# Reading a Nanobody Interface on Dihydroneopterin Aldolase

## The starting design and how it sits

The target is 7,8-dihydroneopterin aldolase from Actinomycetota, an enzyme of folate biosynthesis. The binder is a nanobody, numbered sequentially along the chain shown. Every structure and every outcome here is computed; nothing has been measured.

Target: MADLIEIKGIKSFGFHGVFESENIKGQDFFVDVLLELDLTRASVTDDVTDTVNYAEITDLVVEEITGERVALIEKLAGRIATRIKVVFPQVATVSVTVHKPQAPVSAQVKDISVTITR

Starting design: QVQLVESGGGLVQAGGSLRLSCAASRSLRTIIEIGWYRQAPGKQRELVADIYYDGRIDYADSVKGRFTIARDNAKNTAYLQMNSLKPEDTAVYYCNAGLQTPYGEELWGQGTQVTVSS

In silico complex, binder last:
Amino acid sequence: MADLIEIKGIKSFGFHGVFESENIKGQDFFVDVLLELDLTRASVTDDVTDTVNYAEITDLVVEEITGERVALIEKLAGRIATRIKVVFPQVATVSVTVHKPQAPVSAQVKDISVTITR
Amino acid sequence: QVQLVESGGGLVQAGGSLRLSCAASRSLRTIIEIGWYRQAPGKQRELVADIYYDGRIDYADSVKGRFTIARDNAKNTAYLQMNSLKPEDTAVYYCNAGLQTPYGEELWGQGTQVTVSS
Repeated sequence: MADLIEIKGIKSFGFHGVFESENIKGQDFFVDVLLELDLTRASVTDDVTDTVNYAEITDLVVEEITGERVALIEKLAGRIATRIKVVFPQVATVSVTVHKPQAPVSAQVKDISVTITR
Repeated sequence: QVQLVESGGGLVQAGGSLRLSCAASRSLRTIIEIGWYRQAPGKQRELVADIYYDGRIDYADSVKGRFTIARDNAKNTAYLQMNSLKPEDTAVYYCNAGLQTPYGEELWGQGTQVTVSS
């Protein structure tokens, strides 16, 4: 049974989207990250070097939201998930959910999101 | 094919008013949003005003209280009433419409010049 680190609701402003108008005006994105890893050692040693620093995860995510624009939130989520696995090889599984609540659709929705697991 | 036709630009003295029109070539229930963007010489294109299918309106801070956007669904037309014009409002104004089609289509008008003399 894997231990979990969960970071929910990382908010930043970005310009991702299919429409050129989205690339001009931007919108808020929210990202959730769920990491599966072994936290047995950190839970005993109380040593930050025995775990994954969630501050570094949040910085990485904000960098991706504010960074190079993509058309699809699937691509943004995939890019974040892949980068986390590369930077933190102790992570067994990462799930990244990108929320785009202001996505341009012709229906009232509370949220639109995509989850990519790597 | 849907086309956007803009009209109403011109030269006006500071403090004056202009009304821009943007007509869509056919009636579509698939229009998600329609709005106005502007681009001044040497600057990036920016949002001016946007109106969504449900009546929600966004204005750029620089135009709030002076500009009013409205849509006439019977005529498939959006209007931008520009009052209290300032020299810094000088720009090419572009109409934009986002369509909810299987391909996520977006349309831009050709642009209409607005020049505000001091």

The modelled site has two parts: a helical stretch with Glu20, Ser21, Ile24 and Lys25, next to Phe19, and a loop running from Gln102 to Gln108. In the binder, CDR1 residue Ile32 rests against target Pro104, Val105 and Ser106, while Glu33 and Asp50 form salt bridges with target Lys25. CDR2 adds Tyr52 and Tyr53, and CDR3 adds Gln100 and Glu106. Framework residues Tyr37, Arg45, Leu47 and Trp108 cover the helix.

Each variant is compared with the reference, the best design so far. A variant that ranks better becomes the new reference; otherwise the reference stays.

## Ile32Leu

Binder Ile32, in CDR1, touches target Pro104, Val105 and Ser106. What happens when Leu, equally greasy but differently branched, takes its place?

Result: The variant ranks worse. Leu32 has no reliably modelled position, so its contacts cannot be read. Perhaps the branching of Ile suits this spot better.

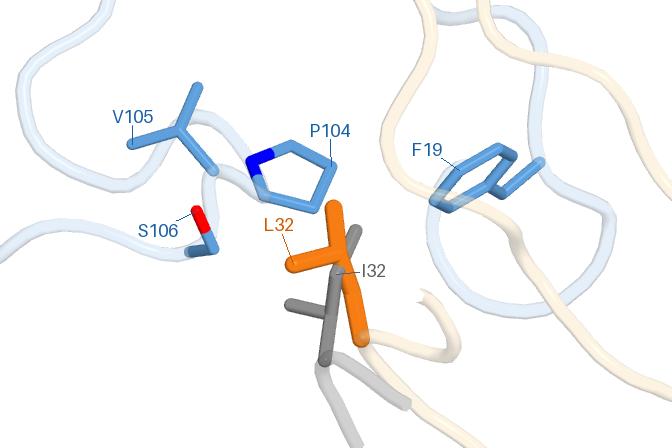
Ile32Leu in close-up, with the old side chain gray, the new one orange, and target residues Phe19, Pro104, Val105 and Ser106 blue. Throughout, dashed lines are the polar contacts of just the one model drawn; a bond that most other predictions lack is treated as absent in the text.

## Tyr52Ser/Gln100Arg

Tyr52, in CDR2, hydrogen-bonds to target Lys25. Gln100, in CDR3, lies against Ser106 and hydrogen-bonds to both its side chain and its backbone. How does a small Ser at 52 with a charged Arg at 100 compare?

Result: This is a much poorer predicted binder. Neither new residue is placed dependably. Ser is too small to replace much of Tyr, but the pair does not show which mutation matters more.

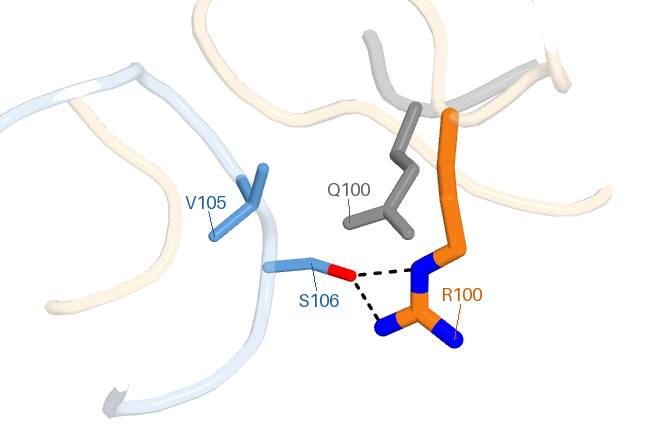
Gln100Arg in close-up, with target residues Val105 and Ser106.

## Asp50Pro/Tyr52Trp

Asp50, in CDR2, makes a salt bridge with target Lys25, and nearby Tyr52 hydrogen-bonds to the same lysine. Does the interface gain or lose with Pro at 50 and Trp at 52?

Result: The modelled interface deteriorates sharply, and neither new side chain settles into a trustworthy position. Pro cannot carry the negative charge that pairs with Lys25, a likely part of the loss, though Trp52 is not tested separately.

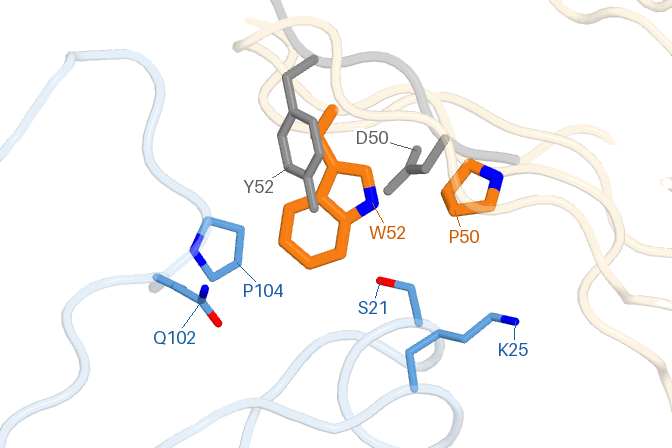
Asp50Pro and Tyr52Trp in close-up, with target residues Ser21, Lys25, Gln102 and Pro104.

## Tyr52Leu/Glu106Asp

Tyr52 again starts with its hydrogen bond to Lys25. Glu106, in CDR3, lies against target Phe19 and Glu20 and hydrogen-bonds to the backbones of Glu20 and Ser21 and to the Ser21 side chain, despite the like charge of Glu20 nearby. Can Leu52 and the shorter acid Asp106 do as well?

Result: The predicted effect is negative. No firm contacts can be assigned to either replacement. Leu cannot hydrogen-bond through its side chain, and Asp has a shorter reach than Glu; either could contribute.

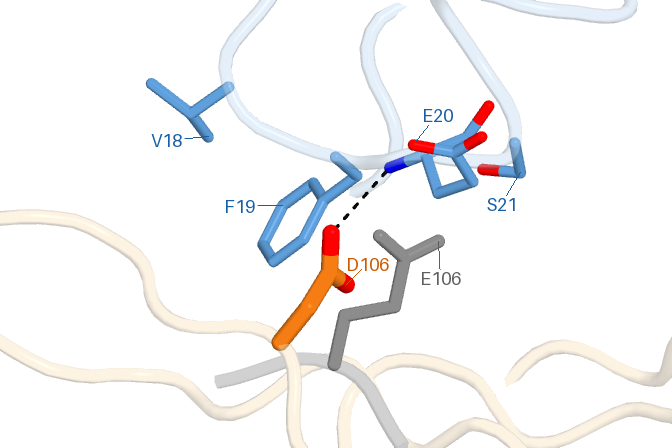
Glu106Asp in close-up, with target residues Val18, Phe19, Glu20 and Ser21.

## Asp54Glu

Asp54, in CDR2, only grazes target Gln108. Does one extra carbon in the side chain, with the charge unchanged, make a difference?

Result: Predicted binding is about level with the reference, which stays. Glu54 has no lasting contact with the target, and neighboring Tyr53 loses its touch on Ala107 and its hydrogen bond to the Gln108 backbone. The contacts do not explain why those losses cost nothing.

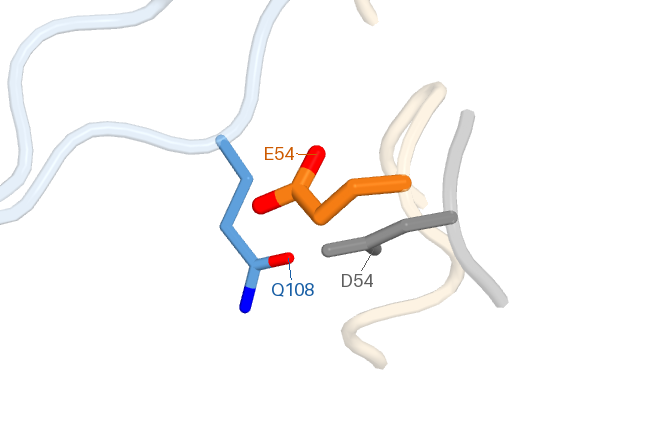
Asp54Glu in close-up, with target residue Gln108.

## Gly98Ile

Gly98, in CDR3, has no side chain and makes only slight contact with target Phe19. What does a branched, greasy side chain do here?

Result: The variant ranks better, and Gly98Ile joins the reference. Ile98 now rests against Phe19 and Pro104, probably adding nonpolar contact where Gly offers almost none.

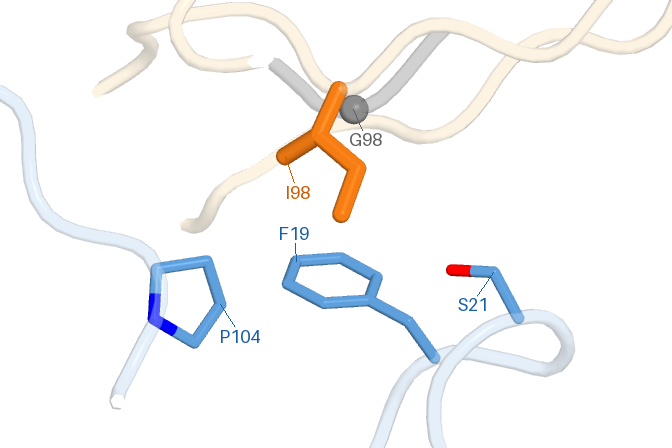
Gly98Ile in close-up, with target residues Phe19, Ser21 and Pro104.

## Glu33Gln/Tyr52Trp

Glu33, in CDR1, forms a salt bridge with target Lys25, and Tyr52 hydrogen-bonds to that residue. Gln33 removes the charge, and Trp52 brings a larger aromatic ring. Is the exchange worthwhile?

Result: The pair is predicted to boost binding, and both mutations are carried forward with Ile98. Gln33 makes only marginal contact with Ser21, while Trp52 lies against Ala103 and Pro104. Elsewhere, binder Asp58 gains a salt bridge with Lys25. Trp's broad nonpolar surface may suit Pro104, but the gain belongs to the pair.

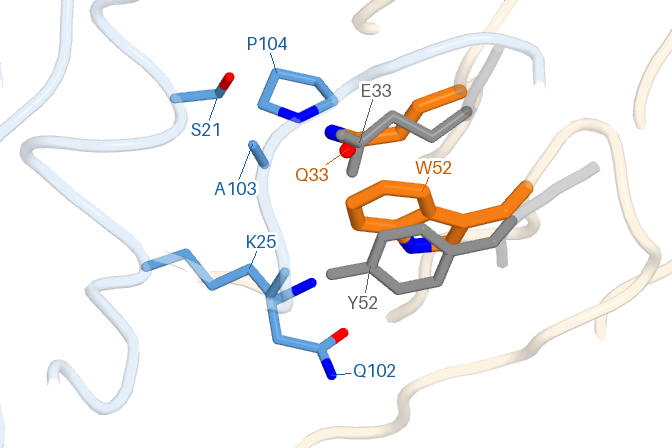
Glu33Gln and Tyr52Trp in close-up, with target residues Ser21, Lys25, Gln102, Ala103 and Pro104.

## Ile32Thr/Trp52Tyr

Ile32 touches Pro104, Val105 and Ser106, and Trp52 covers Ala103 and Pro104. What follows if 32 becomes the more polar Thr and 52 returns to Tyr?

Result: This is a poorer predicted binder. Thr32 keeps Pro104 and Val105 and hydrogen-bonds to Ser106; Tyr52 regains its hydrogen bond to Lys25, but Asp58 loses its salt bridge there. Less nonpolar surface facing Pro104 may explain the drop, with the two mutations' shares unresolved.

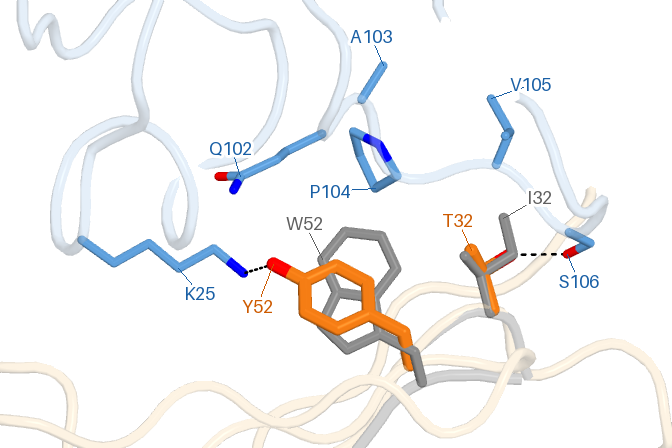
Ile32Thr and Trp52Tyr in close-up, with target residues Lys25, Gln102, Ala103, Pro104, Val105 and Ser106.

## Ile32Arg/Asn96Ser

Ile32 starts with the same three loop contacts, and Asn96, in CDR3, brushes target Ser21. Could a long, charged Arg at 32 work alongside a small Ser at 96?

Result: The pair ranks worse. Arg32 keeps all three contacts and adds a hydrogen bond to the Pro104 backbone, while Ser96 has no stable contact and Tyr53 loses Ser106. Placing a charge in a largely nonpolar spot may outweigh the added bond.

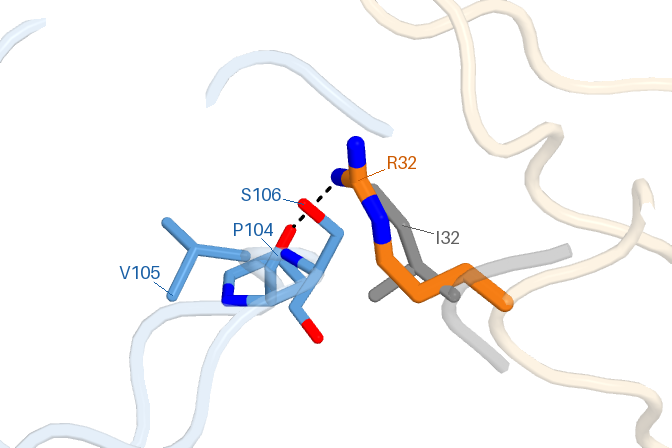
Ile32Arg in close-up, with target residues Pro104, Val105 and Ser106.

## Asp58Tyr

Asp58, in CDR2, lies against target Lys25 and forms a salt bridge with it. What if a bulky, uncharged Tyr stands there?

Result: The modelled interface deteriorates. Tyr58 makes only faint contact with Lys25 and Gln102. Its bulk, the lost charge, or both may be at fault; this variant cannot separate them.

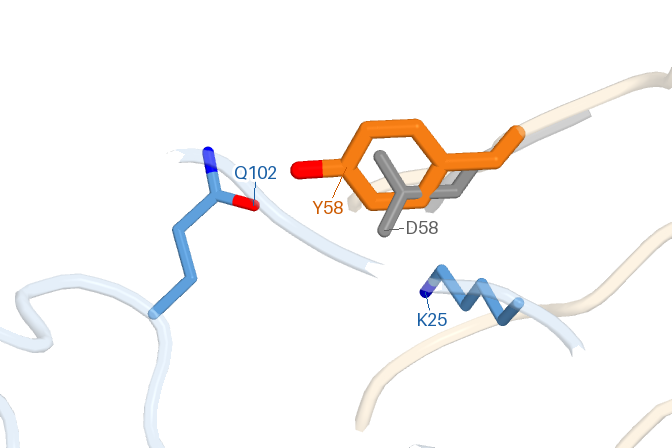
Asp58Tyr in close-up, with target residues Lys25 and Gln102.

## Ile32Asp

Ile32 is still set against Pro104, Val105 and Ser106. How does a short, negatively charged side chain fare in its place?

Result: The mutation is predicted to diminish binding strongly. Asp32 stays near Val105 and Ser106 and hydrogen-bonds to the Ser106 backbone, but loses Pro104. A charged group probably fits poorly where a greasy one sat.

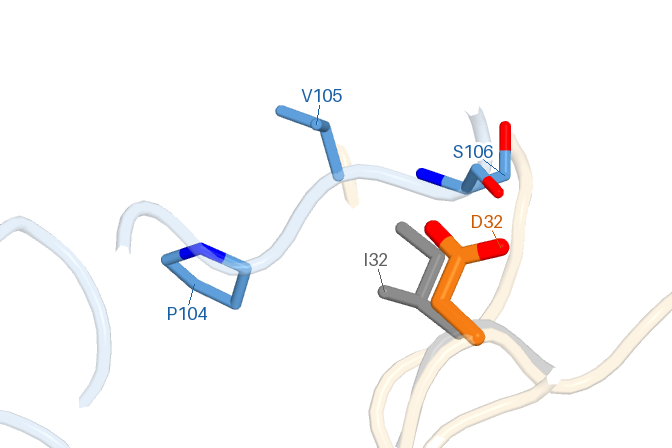
Ile32Asp in close-up, with target residues Pro104, Val105 and Ser106.

## Arg56Gly/Gln100Asn

Arg56, in CDR2, hydrogen-bonds to target Gln102, and Gln100 touches and hydrogen-bonds to Ser106. Can the interface spare the Arg side chain and shorten Gln to Asn?

Result: The predicted effect is negative. Gly56 has no lasting contact, whereas Asn100 keeps both kinds of contact with Ser106. The lost Arg56 bond is a plausible cause, though not an isolated one.

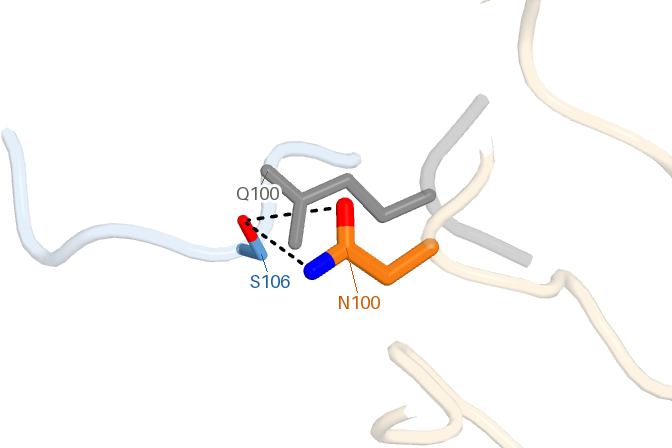
Gln100Asn in close-up, with target residue Ser106.

## Gln100Tyr/Glu105Tyr

Gln100 has its contact and hydrogen bond with Ser106, while Glu105, also in CDR3, just reaches Phe19. Would two aromatic residues serve better?

Result: The variant ranks worse. Tyr100 still touches Ser106 but without the hydrogen bond, and Tyr105 gains nothing beyond the same slight contact with Phe19. The missing bond may contribute.

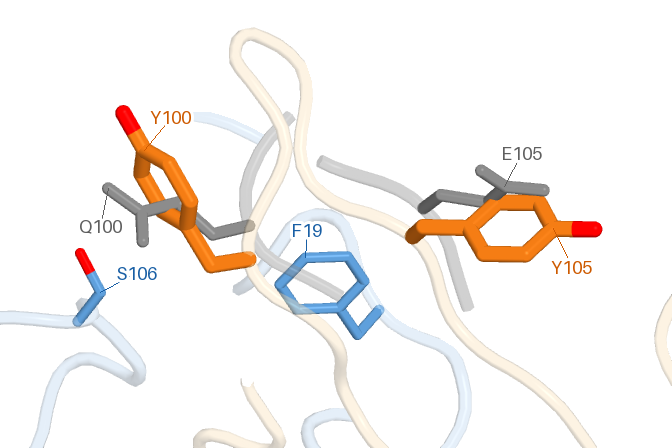
Gln100Tyr and Glu105Tyr in close-up, with target residues Phe19 and Ser106.

## Tyr53Asn/Glu106Phe

Tyr53, in CDR2, rests on Ser106 in this reference, and Glu106 has its hydrogen bonds to Glu20 and Ser21. What is the effect of a smaller Asn at 53 and a nonpolar ring at 106?

Result: This is a far poorer predicted binder, with neither replacement placed convincingly. Phe cannot supply the side-chain hydrogen bonds of Glu106, a likely factor, but the mutations are tested together.

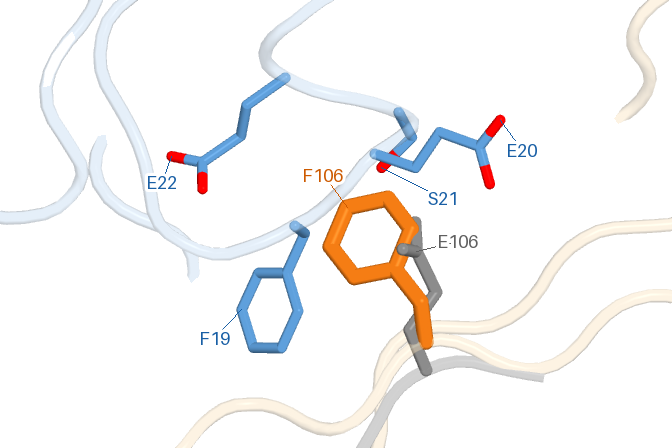
Glu106Phe laid onto the earlier design's pose, with target residues Phe19, Glu20, Ser21 and Glu22.

## Glu105Leu/Glu106His

Glu105 makes slight contact with Phe19, and its neighbor Glu106 bonds to Glu20 and Ser21. Can Leu and His stand in for two acids?

Result: Predicted binding drops heavily, and the model gives no dependable contacts for either residue. His differs from Glu in both shape and charge, which may disrupt the bonding at 106, although Leu105 could also play a part.

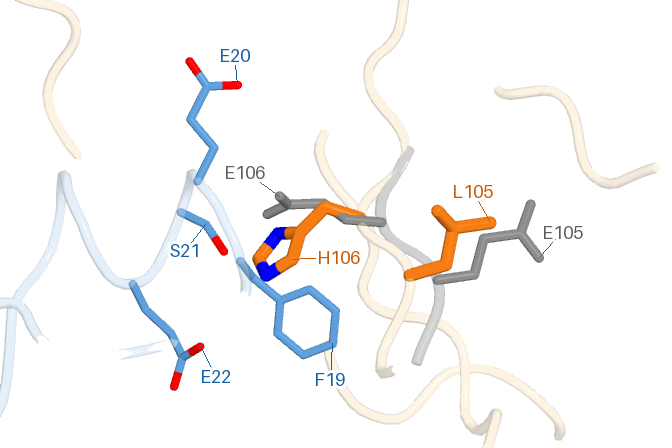
Glu105Leu and Glu106His laid onto the earlier design's pose, with target residues Phe19, Glu20, Ser21 and Glu22.

## Gln33Ile/Thr101Ser

Gln33 has only a marginal contact with Ser21, and Thr101, in CDR3, has no stable target contact. What changes with a greasy Ile at 33 and a slightly smaller Ser at 101?

Result: The modelled interface improves, and both mutations enter the reference. Ile33 now lies against Pro104, while Ser101 still touches nothing steadily. Added nonpolar contact at 33 is the likelier reason, though the two are not separated.

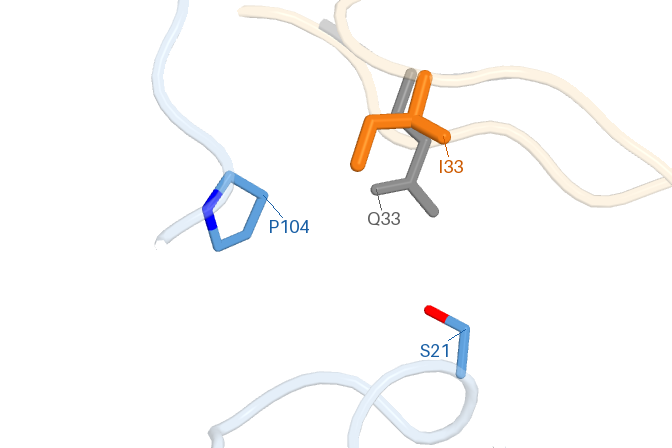
Gln33Ile in close-up, with target residues Ser21 and Pro104.

## Ile98Phe

Ile98 rests against Phe19 and Pro104. Is a larger, aromatic side chain a good substitute?

Result: The variant ranks much worse. Phe98 keeps both contacts, but nearby Ile32 loses Pro104. The bigger ring may crowd its surroundings.

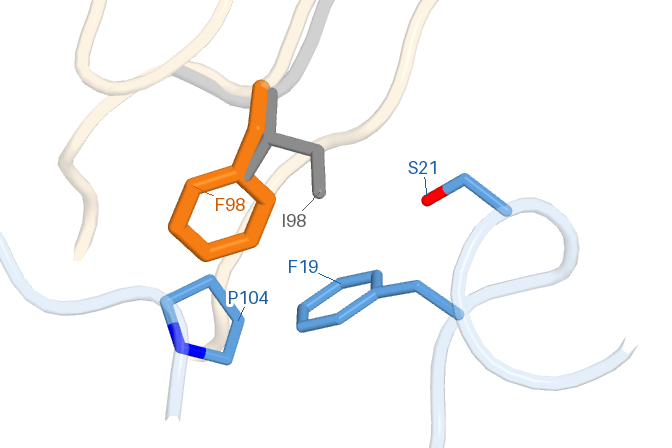
Ile98Phe in close-up, with target residues Phe19, Ser21 and Pro104.

## Tyr53Asn/Asp58Asn

Tyr53 touches Ser106 and Ala107 and hydrogen-bonds to the backbones of Ser106, Ala107 and Gln108. Asp58 has its salt bridge with Lys25. How much depends on these contacts?

Result: Predicted binding is essentially unchanged, so the reference stays. Asn53 keeps only the bond to the Ser106 backbone, and Asn58 has no lasting contact. The contacts do not explain this tolerance.

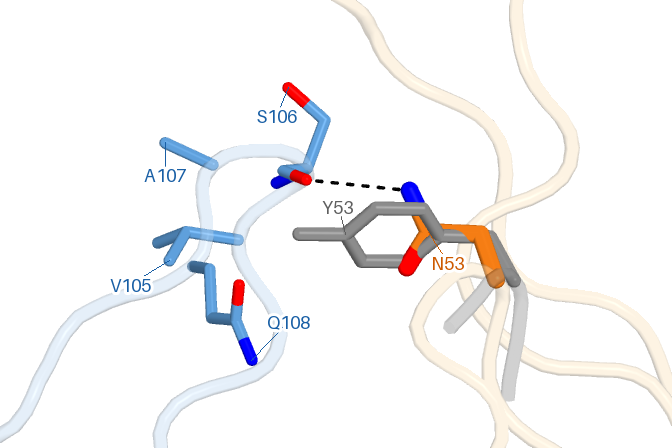
Tyr53Asn in close-up, with target residues Val105, Ser106, Ala107 and Gln108.

## The final design

The overall best carries Glu33Ile, Tyr52Trp, Gly98Ile and Thr101Ser. It ranks far better than the starting design, and its modelled interface is moderately confident.

Final design: QVQLVESGGGLVQAGGSLRLSCAASRSLRTIIIIGWYRQAPGKQRELVADIWYDGRIDYADSVKGRFTIARDNAKNTAYLQMNSLKPEDTAVYYCNAILQSPYGEELWGQGTQVTVSS

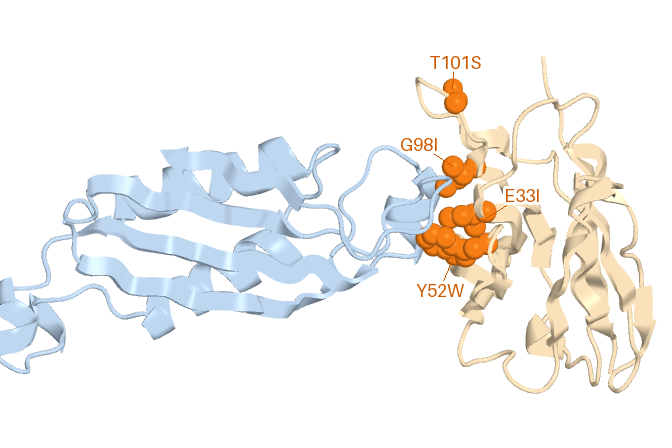
The whole final complex, with the target pale blue, the binder pale orange, and the side chains that differ from the start shown as orange spheres.

## What this target wants from a binder

The predictions favor a greasy cluster around target Pro104: Ile at 32 and 33, Trp at 52 and Ile at 98. At 32, Leu and Asp each fare worse alone, and Thr and Arg do so in pairs. At 98, Ile outranks both Gly and the bulkier Phe. The support for Ile33 and Trp52 comes from paired mutations, so it is less certain.

Facing the helix, the predictions favor keeping Glu at 106, where its side chain bonds to Glu20 and Ser21; Asp, Phe and His all accompany losses, though always beside a second mutation. Asp50 pairs with Lys25, and its one replacement, Pro, comes with a large loss in a pair. Position 58 should avoid Tyr, yet Asn there, paired with Asn53, costs nothing predicted, so its salt bridge seems dispensable.

Along the loop, Gln100 and Arg56 offer polar contacts to Ser106 and Gln102 and are best kept, again on paired evidence. Positions 53 and 54 look more forgiving. The main things to avoid are charge at 32, excess bulk at 98, and changes to the acid at 106.